The chemical problem at this site on a Bacillota thioesterase was one of mixed character. Acidic and basic side chains lay among small nonpolar patches across helices, strands and loops, and an antibody Fv had to complement them while paying the cost of displacing their water. All the structures and binding effects described here were computed, not measured.

Target sequence: MKEWQICHSFSMEAVLAPNIVTIWRFIMEQIEIAEYQKILERNPFCKLLGLEVTSVSEGHVQGRIPFDSRFQNMYGDYHGGALYAAADTFCGLAAITYGSYVTTIDANMQYLRAGRDTEYITYDASVIKRGRTITVVQFSCCDDKGTLINTGTFSFYSKENACPAGIFEK

Starting Fv: VH: EVKLVESGGGLVKPGGSLKLSCAASGFKFRKFAMSWVRQSPEKRLEWVAEVIRYDSLTYYPDTVTGRFTISRDNAKNILYLEMSSLRSEDTAMYYCTRDLNPYGNTHYFAYWGQGTLVTVSA VL: DILLTQSPASLSASVGETVTITCRASENIYKYLAWYQQKQGKSPQLLVYNANTLAEGVPSRFSGSGSDTQFSLKINTLQPEDFGTYYCQHDLVRPYTFGGGTKLEIK

Folding the sequences together gives this model.
Amino acid sequence: MKEWQICHSFSMEAVLAPNIVTIWRFIMEQIEIAEYQKILERNPFCKLLGLEVTSVSEGHVQGRIPFDSRFQNMYGDYHGGALYAAADTFCGLAAITYGSYVTTIDANMQYLRAGRDTEYITYDASVIKRGRTITVVQFSCCDDKGTLINTGTFSFYSKENACPAGIFEK
Amino acid sequence: EVKLVESGGGLVKPGGSLKLSCAASGFKFRKFAMSWVRQSPEKRLEWVAEVIRYDSLTYYPDTVTGRFTISRDNAKNILYLEMSSLRSEDTAMYYCTRDLNPYGNTHYFAYWGQGTLVTVSA
Amino acid sequence: DILLTQSPASLSASVGETVTITCRASENIYKYLAWYQQKQGKSPQLLVYNANTLAEGVPSRFSGSGSDTQFSLKINTLQPEDFGTYYCQHDLVRPYTFGGGTKLEIK
Repeated sequence: MKEWQICHSFSMEAVLAPNIVTIWRFIMEQIEIAEYQKILERNPFCKLLGLEVTSVSEGHVQGRIPFDSRFQNMYGDYHGGALYAAADTFCGLAAITYGSYVTTIDANMQYLRAGRDTEYITYDASVIKRGRTITVVQFSCCDDKGTLINTGTFSFYSKENACPAGIFEK
Repeated sequence: EVKLVESGGGLVKPGGSLKLSCAASGFKFRKFAMSWVRQSPEKRLEWVAEVIRYDSLTYYPDTVTGRFTISRDNAKNILYLEMSSLRSEDTAMYYCTRDLNPYGNTHYFAYWGQGTLVTVSA
Repeated sequence: DILLTQSPASLSASVGETVTITCRASENIYKYLAWYQQKQGKSPQLLVYNANTLAEGVPSRFSGSGSDTQFSLKINTLQPEDFGTYYCQHDLVRPYTFGGGTKLEIK
């Protein structure tokens, strides 16, 4: 019951691999997750926040931020800045799946509920527009019970330097 | 009191398989990343598997990728390591370890079991 | 992979002396380094994490220092129970790697 309600995460633990094609896709996604996780962990700020990538595909990233009492606001809930930092990071990773590092141009974020009484917040970031130099990413995030906490959009400028991780062109 | 007890070690021939278990108690098991760390006869330490907190995402070094599988049973508080295609260089004392804290931003091996010996010999 | 190089590989010292063991990282690991003590026939035990934070219950004669690529473990006023092998370990990125160890022998 409780696991069923967590932001559609049940499939991550129960993936059964009945044939070779399904096993190969699972292994390939695990490799991509590991490469994107290295990007996060080599950044001291992302490392400090404990950000975890849980899914990666072309234009789409899922991840989470664990609760940490150091990142509370004055009410003991998730600090809005920590939630923003996670959104910026996972949206940026979704844009990076097209092969180039990016920098944030613009963000709009709606704080719909307090991040309260939850062990983590999960993020779902999807590219909704890929222009020549600007990529627009939409996201939502949920608590560990599946309750929507934030939603918003980020715009990114593509840098010239290529990102070797997770090139999903073509 | 945090307690980790490994079992399942033994003597196997090259190419063989073995499954290790670690019974955990004294903490909220599912909230912590768990790892296996091995120590060779030459006393070198090597991290060989990690399963992250709450779910089934796993990480391995290249030395064991494709041959070792870590898993956790959060209902029974048991950590497993399934080893296949074993080689002589896999001979080691295998330790069950728990991460220092539940935040996911550090990966220090704060608690260790007493180890279970795996010997791979013809 | 990040390589950790410990020196010296072995060290002899008398009770009451002060010793320093070093760990060098092959790339910048900021402060993400731990030290472990392993006594003969026992499992390793965490001594220091985040370069300079003592684990719970560790005597204050132990201290960690350094950052980026150069790290040290200092043991003031050696006691008989301090002999064993000391390992450094980084936790920046996977794979987490250990140094080769420093064996400390007390005369």

Heavy-chain residues carry the prefix H: and light-chain residues L:, numbered sequentially along each chain. Residues without a prefix belong to the target.

In the starting model, CDR-H1 and CDR-H2 lay against Glu119, Tyr120, Arg64, Thr54 and Ala34, while CDR-H3 reached Asp68 and the backbone of Leu48. The light chain covered a helical stretch presenting Glu41, Arg42, Pro44 and Lys47. This design served as the first lead, and each candidate was built on the current lead and judged against it.

H:Asp55Pro yielded a binder predicted to grip the target less firmly than the starting design. The CDR-H2 aspartate had formed a salt bridge with Arg64, whereas proline made no lasting contact. The neighbours suffered too: H:Arg53 lost its backbone hydrogen bond to Arg64, and H:Tyr54 its hydrogen bond to Glu119. Proline probably both removed a useful charge and disturbed the loop.

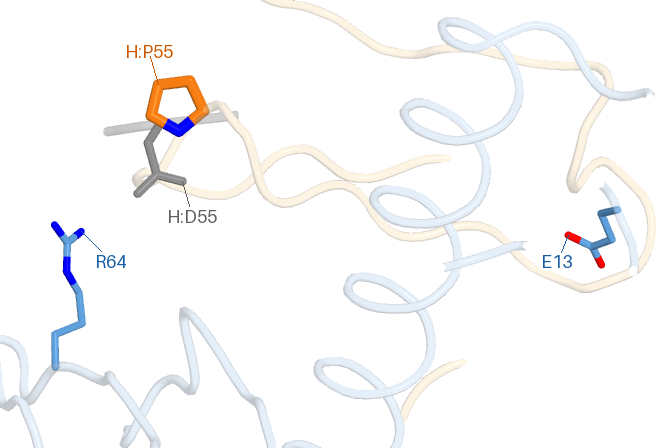
H:Asp55Pro near Glu13 and Arg64, with the old side chain in gray, the new one in orange and target residues in blue. The close-ups each come from a single predicted structure, whose polar contacts are dashed; the text follows the consensus of the predictions, so the two can differ.

For H:Leu57Phe/H:Tyr103Gln, the computed result was much worse than for the current lead. Phenylalanine in CDR-H2 still rested on Thr54, as leucine had, and glutamine in CDR-H3 still lay against Asp68. The contacts therefore did not explain the drop, and neither replacement could be singled out.

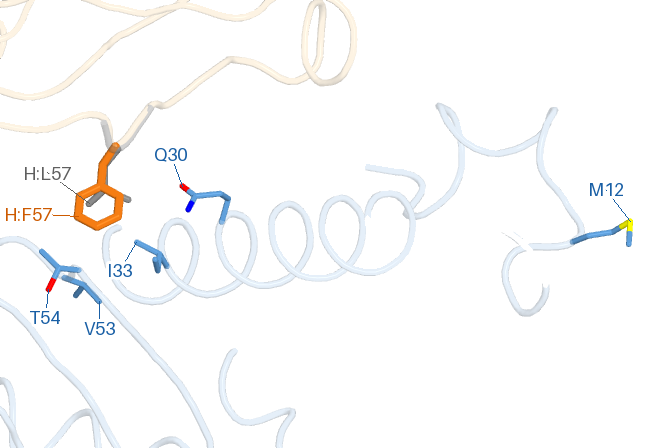
H:Leu57Phe with Met12, Gln30, Ile33, Val53 and Thr54.

The binder bearing L:Asp91Asn/L:Val93Leu was predicted to engage the target far less tightly than the current lead. In CDR-L3, the aspartate had made a backbone hydrogen bond to Lys47, and the valine had sat against Glu41 and Arg42. The candidate could not be placed reliably on the target, so its new contacts were unknown. Both replacements looked conservative, but one removed a charge and the other lengthened a side chain in the same short loop.

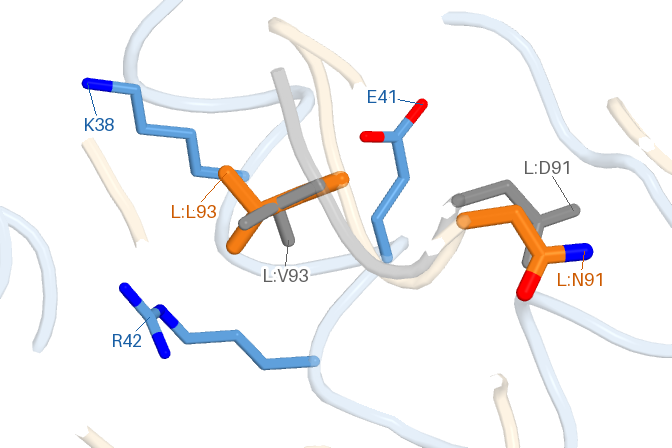
L:Asp91Asn/L:Val93Leu with Lys38, Glu41 and Arg42.

H:Arg30Gly/L:Leu92Phe gave a binder expected to hold on about as firmly as the current lead. Glycine gave up the salt bridge from CDR-H1 to Glu119. Phenylalanine in CDR-L3 kept the backbone hydrogen bond to Lys47 and added contact with Arg42. Elsewhere, H:Tyr59 reached Gln37, L:Val93 reached Lys38, and L:Arg94 gained a backbone hydrogen bond to Glu41. Gains may have offset the loss, or the bridge may have been worth little. The pair was not kept.

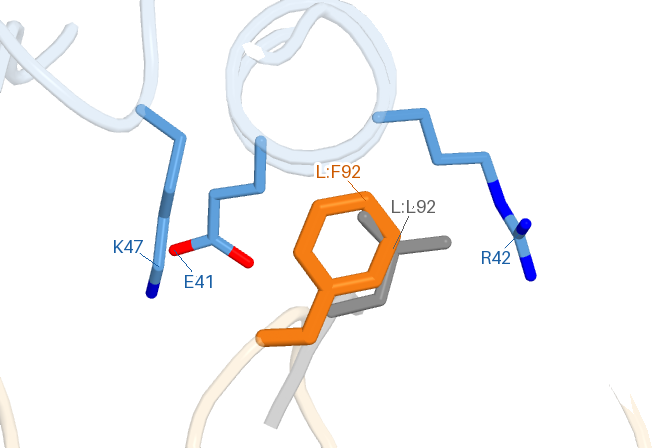
L:Leu92Phe with Glu41, Arg42 and Lys47.

With H:Tyr103Thr/L:Tyr96Trp, the prediction was better, and this candidate became the current lead. Threonine maintained the tyrosine's contact with Asp68 using a much smaller side chain. Tryptophan in CDR-L3 only grazed Glu41, as its predecessor had, and also brushed Lys47. The clearer changes lay elsewhere: L:Val93 gained Lys38 and L:Arg94 the backbone hydrogen bond to Glu41, while H:Lys31 lost its salt bridge to Glu119. CDR-L3 may have seated better, although the same gains had appeared in the previous candidate without net benefit. Credit belonged to the pair.

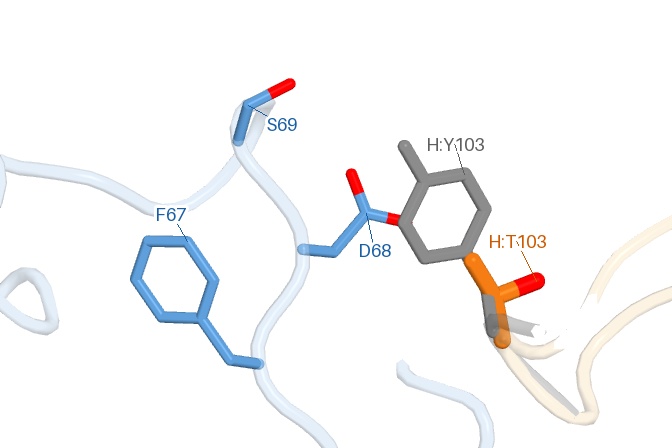
H:Tyr103Thr with Phe67, Asp68 and Ser69.

The binder carrying H:His107Ser/L:Leu92Ile was modelled as engaging about as tightly as the current lead. The CDR-H3 histidine had only skimmed Lys47, and serine made no persistent contact. Isoleucine preserved the backbone hydrogen bond to Lys47 and also leaned against that residue. H:Asn105 exchanged its contacts with Leu48 for a hydrogen bond to the Lys47 backbone and contact with Gly50, and H:Lys31 recovered its bridge to Glu119. The lead stayed as it was. Position L:92 seemed tolerant of different hydrophobic side chains, plausibly because its hydrogen bond came from the main chain.

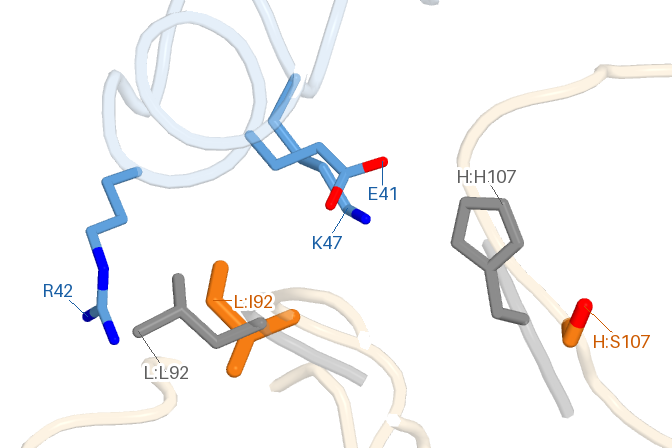
H:His107Ser/L:Leu92Ile with Glu41, Arg42 and Lys47.

L:Tyr32His produced a binder predicted to grip more firmly than the current lead, and it was carried forward. Both rings lay against Lys47 from CDR-L1, and no other contact changed. The smaller imidazole may have fitted more comfortably beside the lysine, but the contacts themselves offered no explanation.

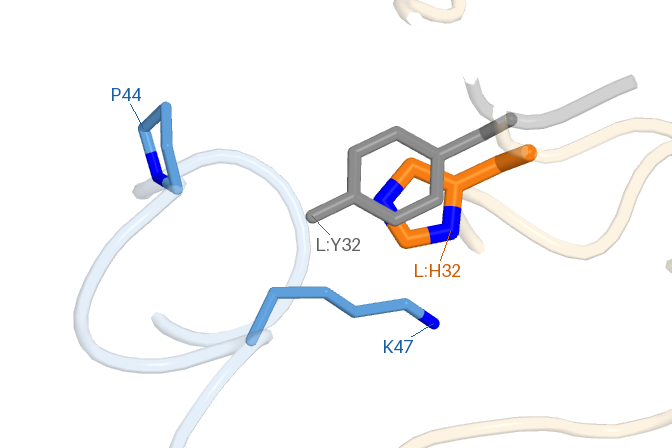
L:Tyr32His with Pro44 and Lys47.

Set against this new lead, H:Leu57Arg/L:Asp91Glu came out much worse in the calculation. Leucine had by now been touching both Ile33 and Thr54, and arginine retained only Ile33. Glutamate kept the backbone hydrogen bond to Lys47 and added a salt bridge to it, but H:Tyr59 lost Gln37 and H:Asn105 lost its packing against Leu48. A charge beside nonpolar Ile33 could have been costly, as could a longer side chain in CDR-L3. In either case, the new bridge did not rescue the pair.

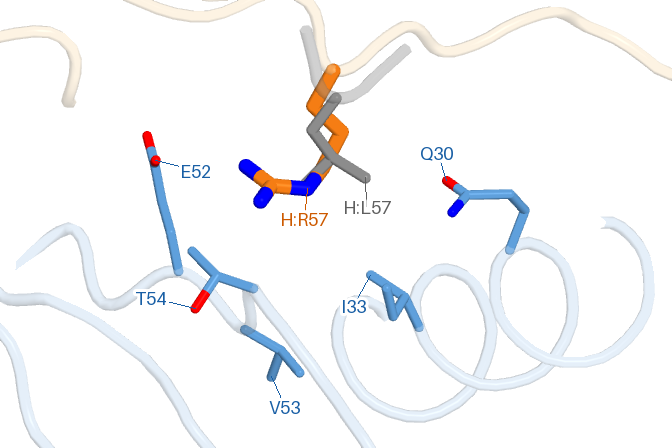
H:Leu57Arg with Gln30, Ile33, Glu52, Val53 and Thr54.

The binder bearing L:Val93Glu was expected to engage far less tightly than the current lead. Glutamate kept the valine's contacts with Lys38, Glu41 and Arg42, and even formed a salt bridge with Arg42. The likely cost was partly burying a carboxylate beside the acidic Glu41. Despite its charged surroundings, this position seemed to call for a compact nonpolar group resting on the aliphatic stems of those side chains.

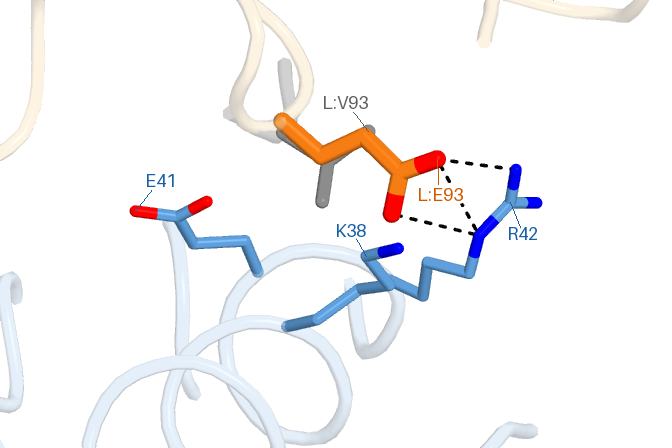
L:Val93Glu with Lys38, Glu41 and Arg42.

H:Gly104Pro/L:Tyr30Asn yielded a firmer predicted grip and took over as the current lead. In CDR-H3, glycine had hardly reached Gly50, Glu52 and Pro66, whereas the proline ring settled against them. Asparagine in CDR-L1 gave up the tyrosine's contact with Pro44, and H:Asn105 lost its hydrogen bond to the Leu48 backbone. Proline filling a gap and stiffening the loop was the more obvious explanation, though it was never tested alone.

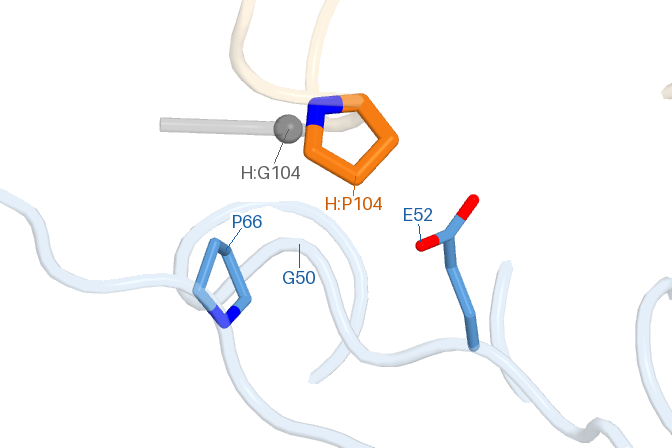
H:Gly104Pro with Gly50, Glu52 and Pro66.

For L:Glu27Ile/L:His32Gln, the computed outcome was worse than for the current lead. Isoleucine replaced a salt bridge from CDR-L1 to Arg42 with a glancing contact, while glutamine still lay against Lys47 as histidine had. The lost charge pair was the visible cost, but removing the ring may also have mattered.

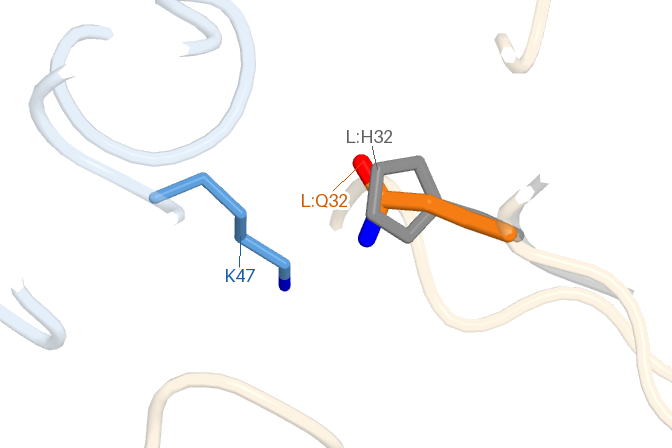
L:His32Gln with Lys47.

The binder with L:Arg94Tyr was predicted to engage far less tightly than the current lead. This CDR-L3 arginine had held Glu41 through both a salt bridge and a backbone hydrogen bond. Tyrosine merely rested against the glutamate, which suggested that bulk was no substitute for those polar interactions.

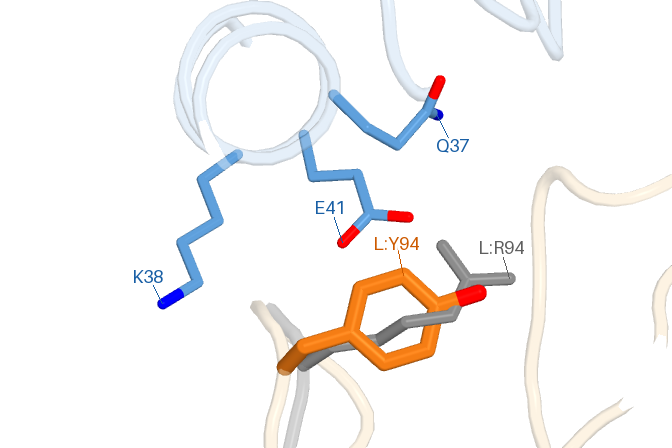
L:Arg94Tyr with Gln37, Lys38 and Glu41.

L:Arg94Ser gave a binder whose modelled grip was much weaker than the current lead's. Serine retained the backbone hydrogen bond to Glu41 but could not form the salt bridge. Farther off, H:Arg53 came close to the like-charged Arg64, H:Tyr54 lost its packing against Glu119, and H:Leu57 regained Thr54. Since both replacements at L:94 removed the bridge and only one removed the hydrogen bond, the charge pair appeared to be what counted.

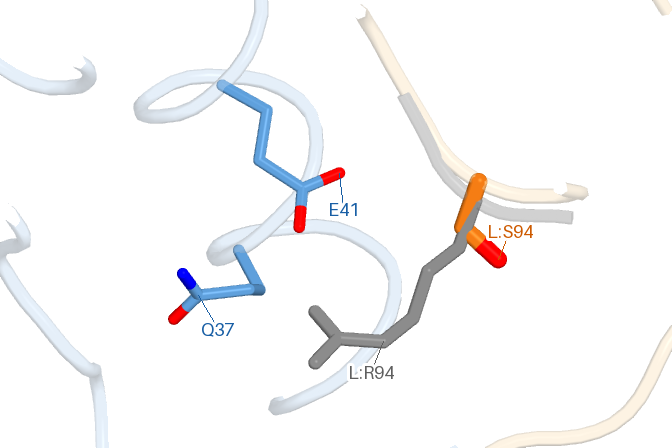
L:Arg94Ser with Gln37 and Glu41.

With H:Tyr59Ile, the prediction was worse than for the current lead. The CDR-H2 tyrosine had spanned Ala34 and Gln37 on the target helix, whereas isoleucine only brushed Ala34. Again H:Arg53 approached Arg64 and H:Leu57 touched Thr54. The shorter, branched side chain apparently lacked the reach and flat face of the ring.

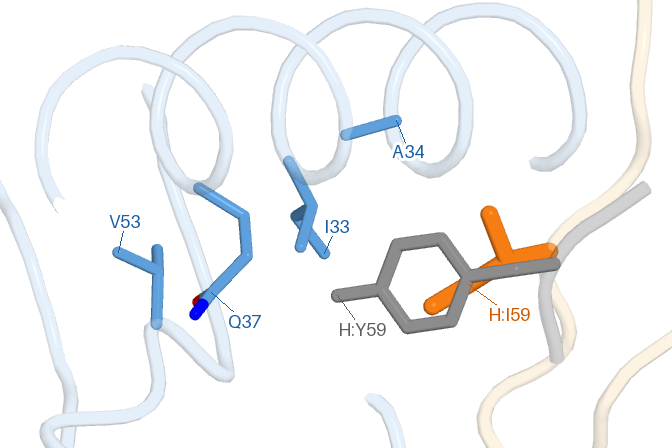
H:Tyr59Ile with Ile33, Ala34, Gln37 and Val53.

The binder bearing H:Tyr59Thr/L:Val93Lys was expected to engage far less tightly than the current lead. No dependable bound arrangement emerged, so the new contacts could not be read. The pair removed the ring covering Ala34 and Gln37 and put a long cation where valine had lain against Lys38, Glu41 and Arg42. Earlier single replacements had shown both positions to be sensitive, so either or both could have been responsible.

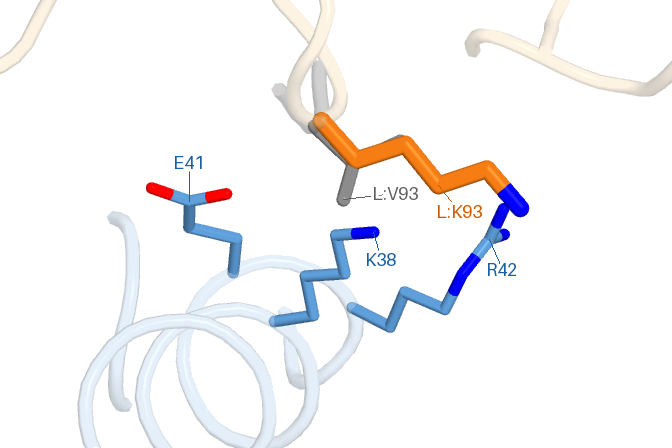
L:Val93Lys laid onto the earlier design's pose, with Lys38, Glu41 and Arg42.

The best design overall thus carried H:Tyr103Thr/H:Gly104Pro/L:Tyr30Asn/L:Tyr32His/L:Tyr96Trp. It was predicted to bind far better than the starting Fv, with a confidently modelled interface in which H:Thr103 now lay against Pro66.

Final Fv: VH: EVKLVESGGGLVKPGGSLKLSCAASGFKFRKFAMSWVRQSPEKRLEWVAEVIRYDSLTYYPDTVTGRFTISRDNAKNILYLEMSSLRSEDTAMYYCTRDLNPTPNTHYFAYWGQGTLVTVSA VL: DILLTQSPASLSASVGETVTITCRASENINKHLAWYQQKQGKSPQLLVYNANTLAEGVPSRFSGSGSDTQFSLKINTLQPEDFGTYYCQHDLVRPWTFGGGTKLEIK

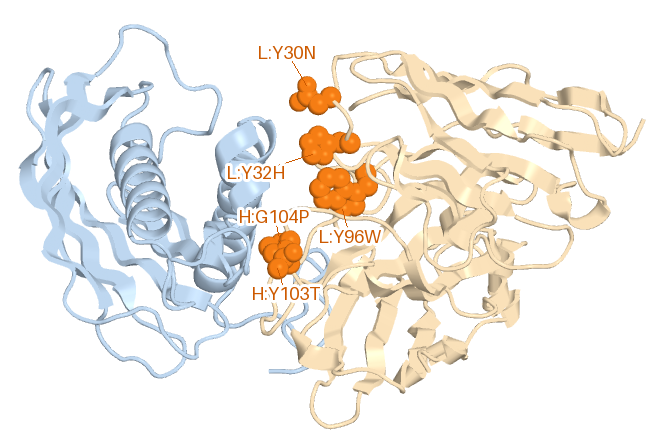
The whole final complex, with the target in pale blue, the binder in pale orange and side chains that differ from the start as orange spheres.

Taken together, the predictions favored a binder that met the target helix with arginine at L:94 for Glu41, a compact valine at L:93 against Lys38, Glu41 and Arg42, and tyrosine at H:59 across Ala34 and Gln37. They also favored aspartate at H:55 for Arg64 and histidine over tyrosine at L:32 beside Lys47. On the evidence of paired replacements only, they supported threonine and proline at H:103 and H:104 near Pro66, and retaining H:Leu57, L:Asp91 and L:Glu27. There appeared to be more freedom at L:92, H:30 and H:107. The changes to avoid were charge or extra length at L:93, loss of the cation at L:94, a shorter side chain at H:59 and proline at H:55. On this charged surface, the models favored keeping the key ion pairs and refining the fit around them, since both candidates that introduced a new salt bridge at a replaced position fared much worse.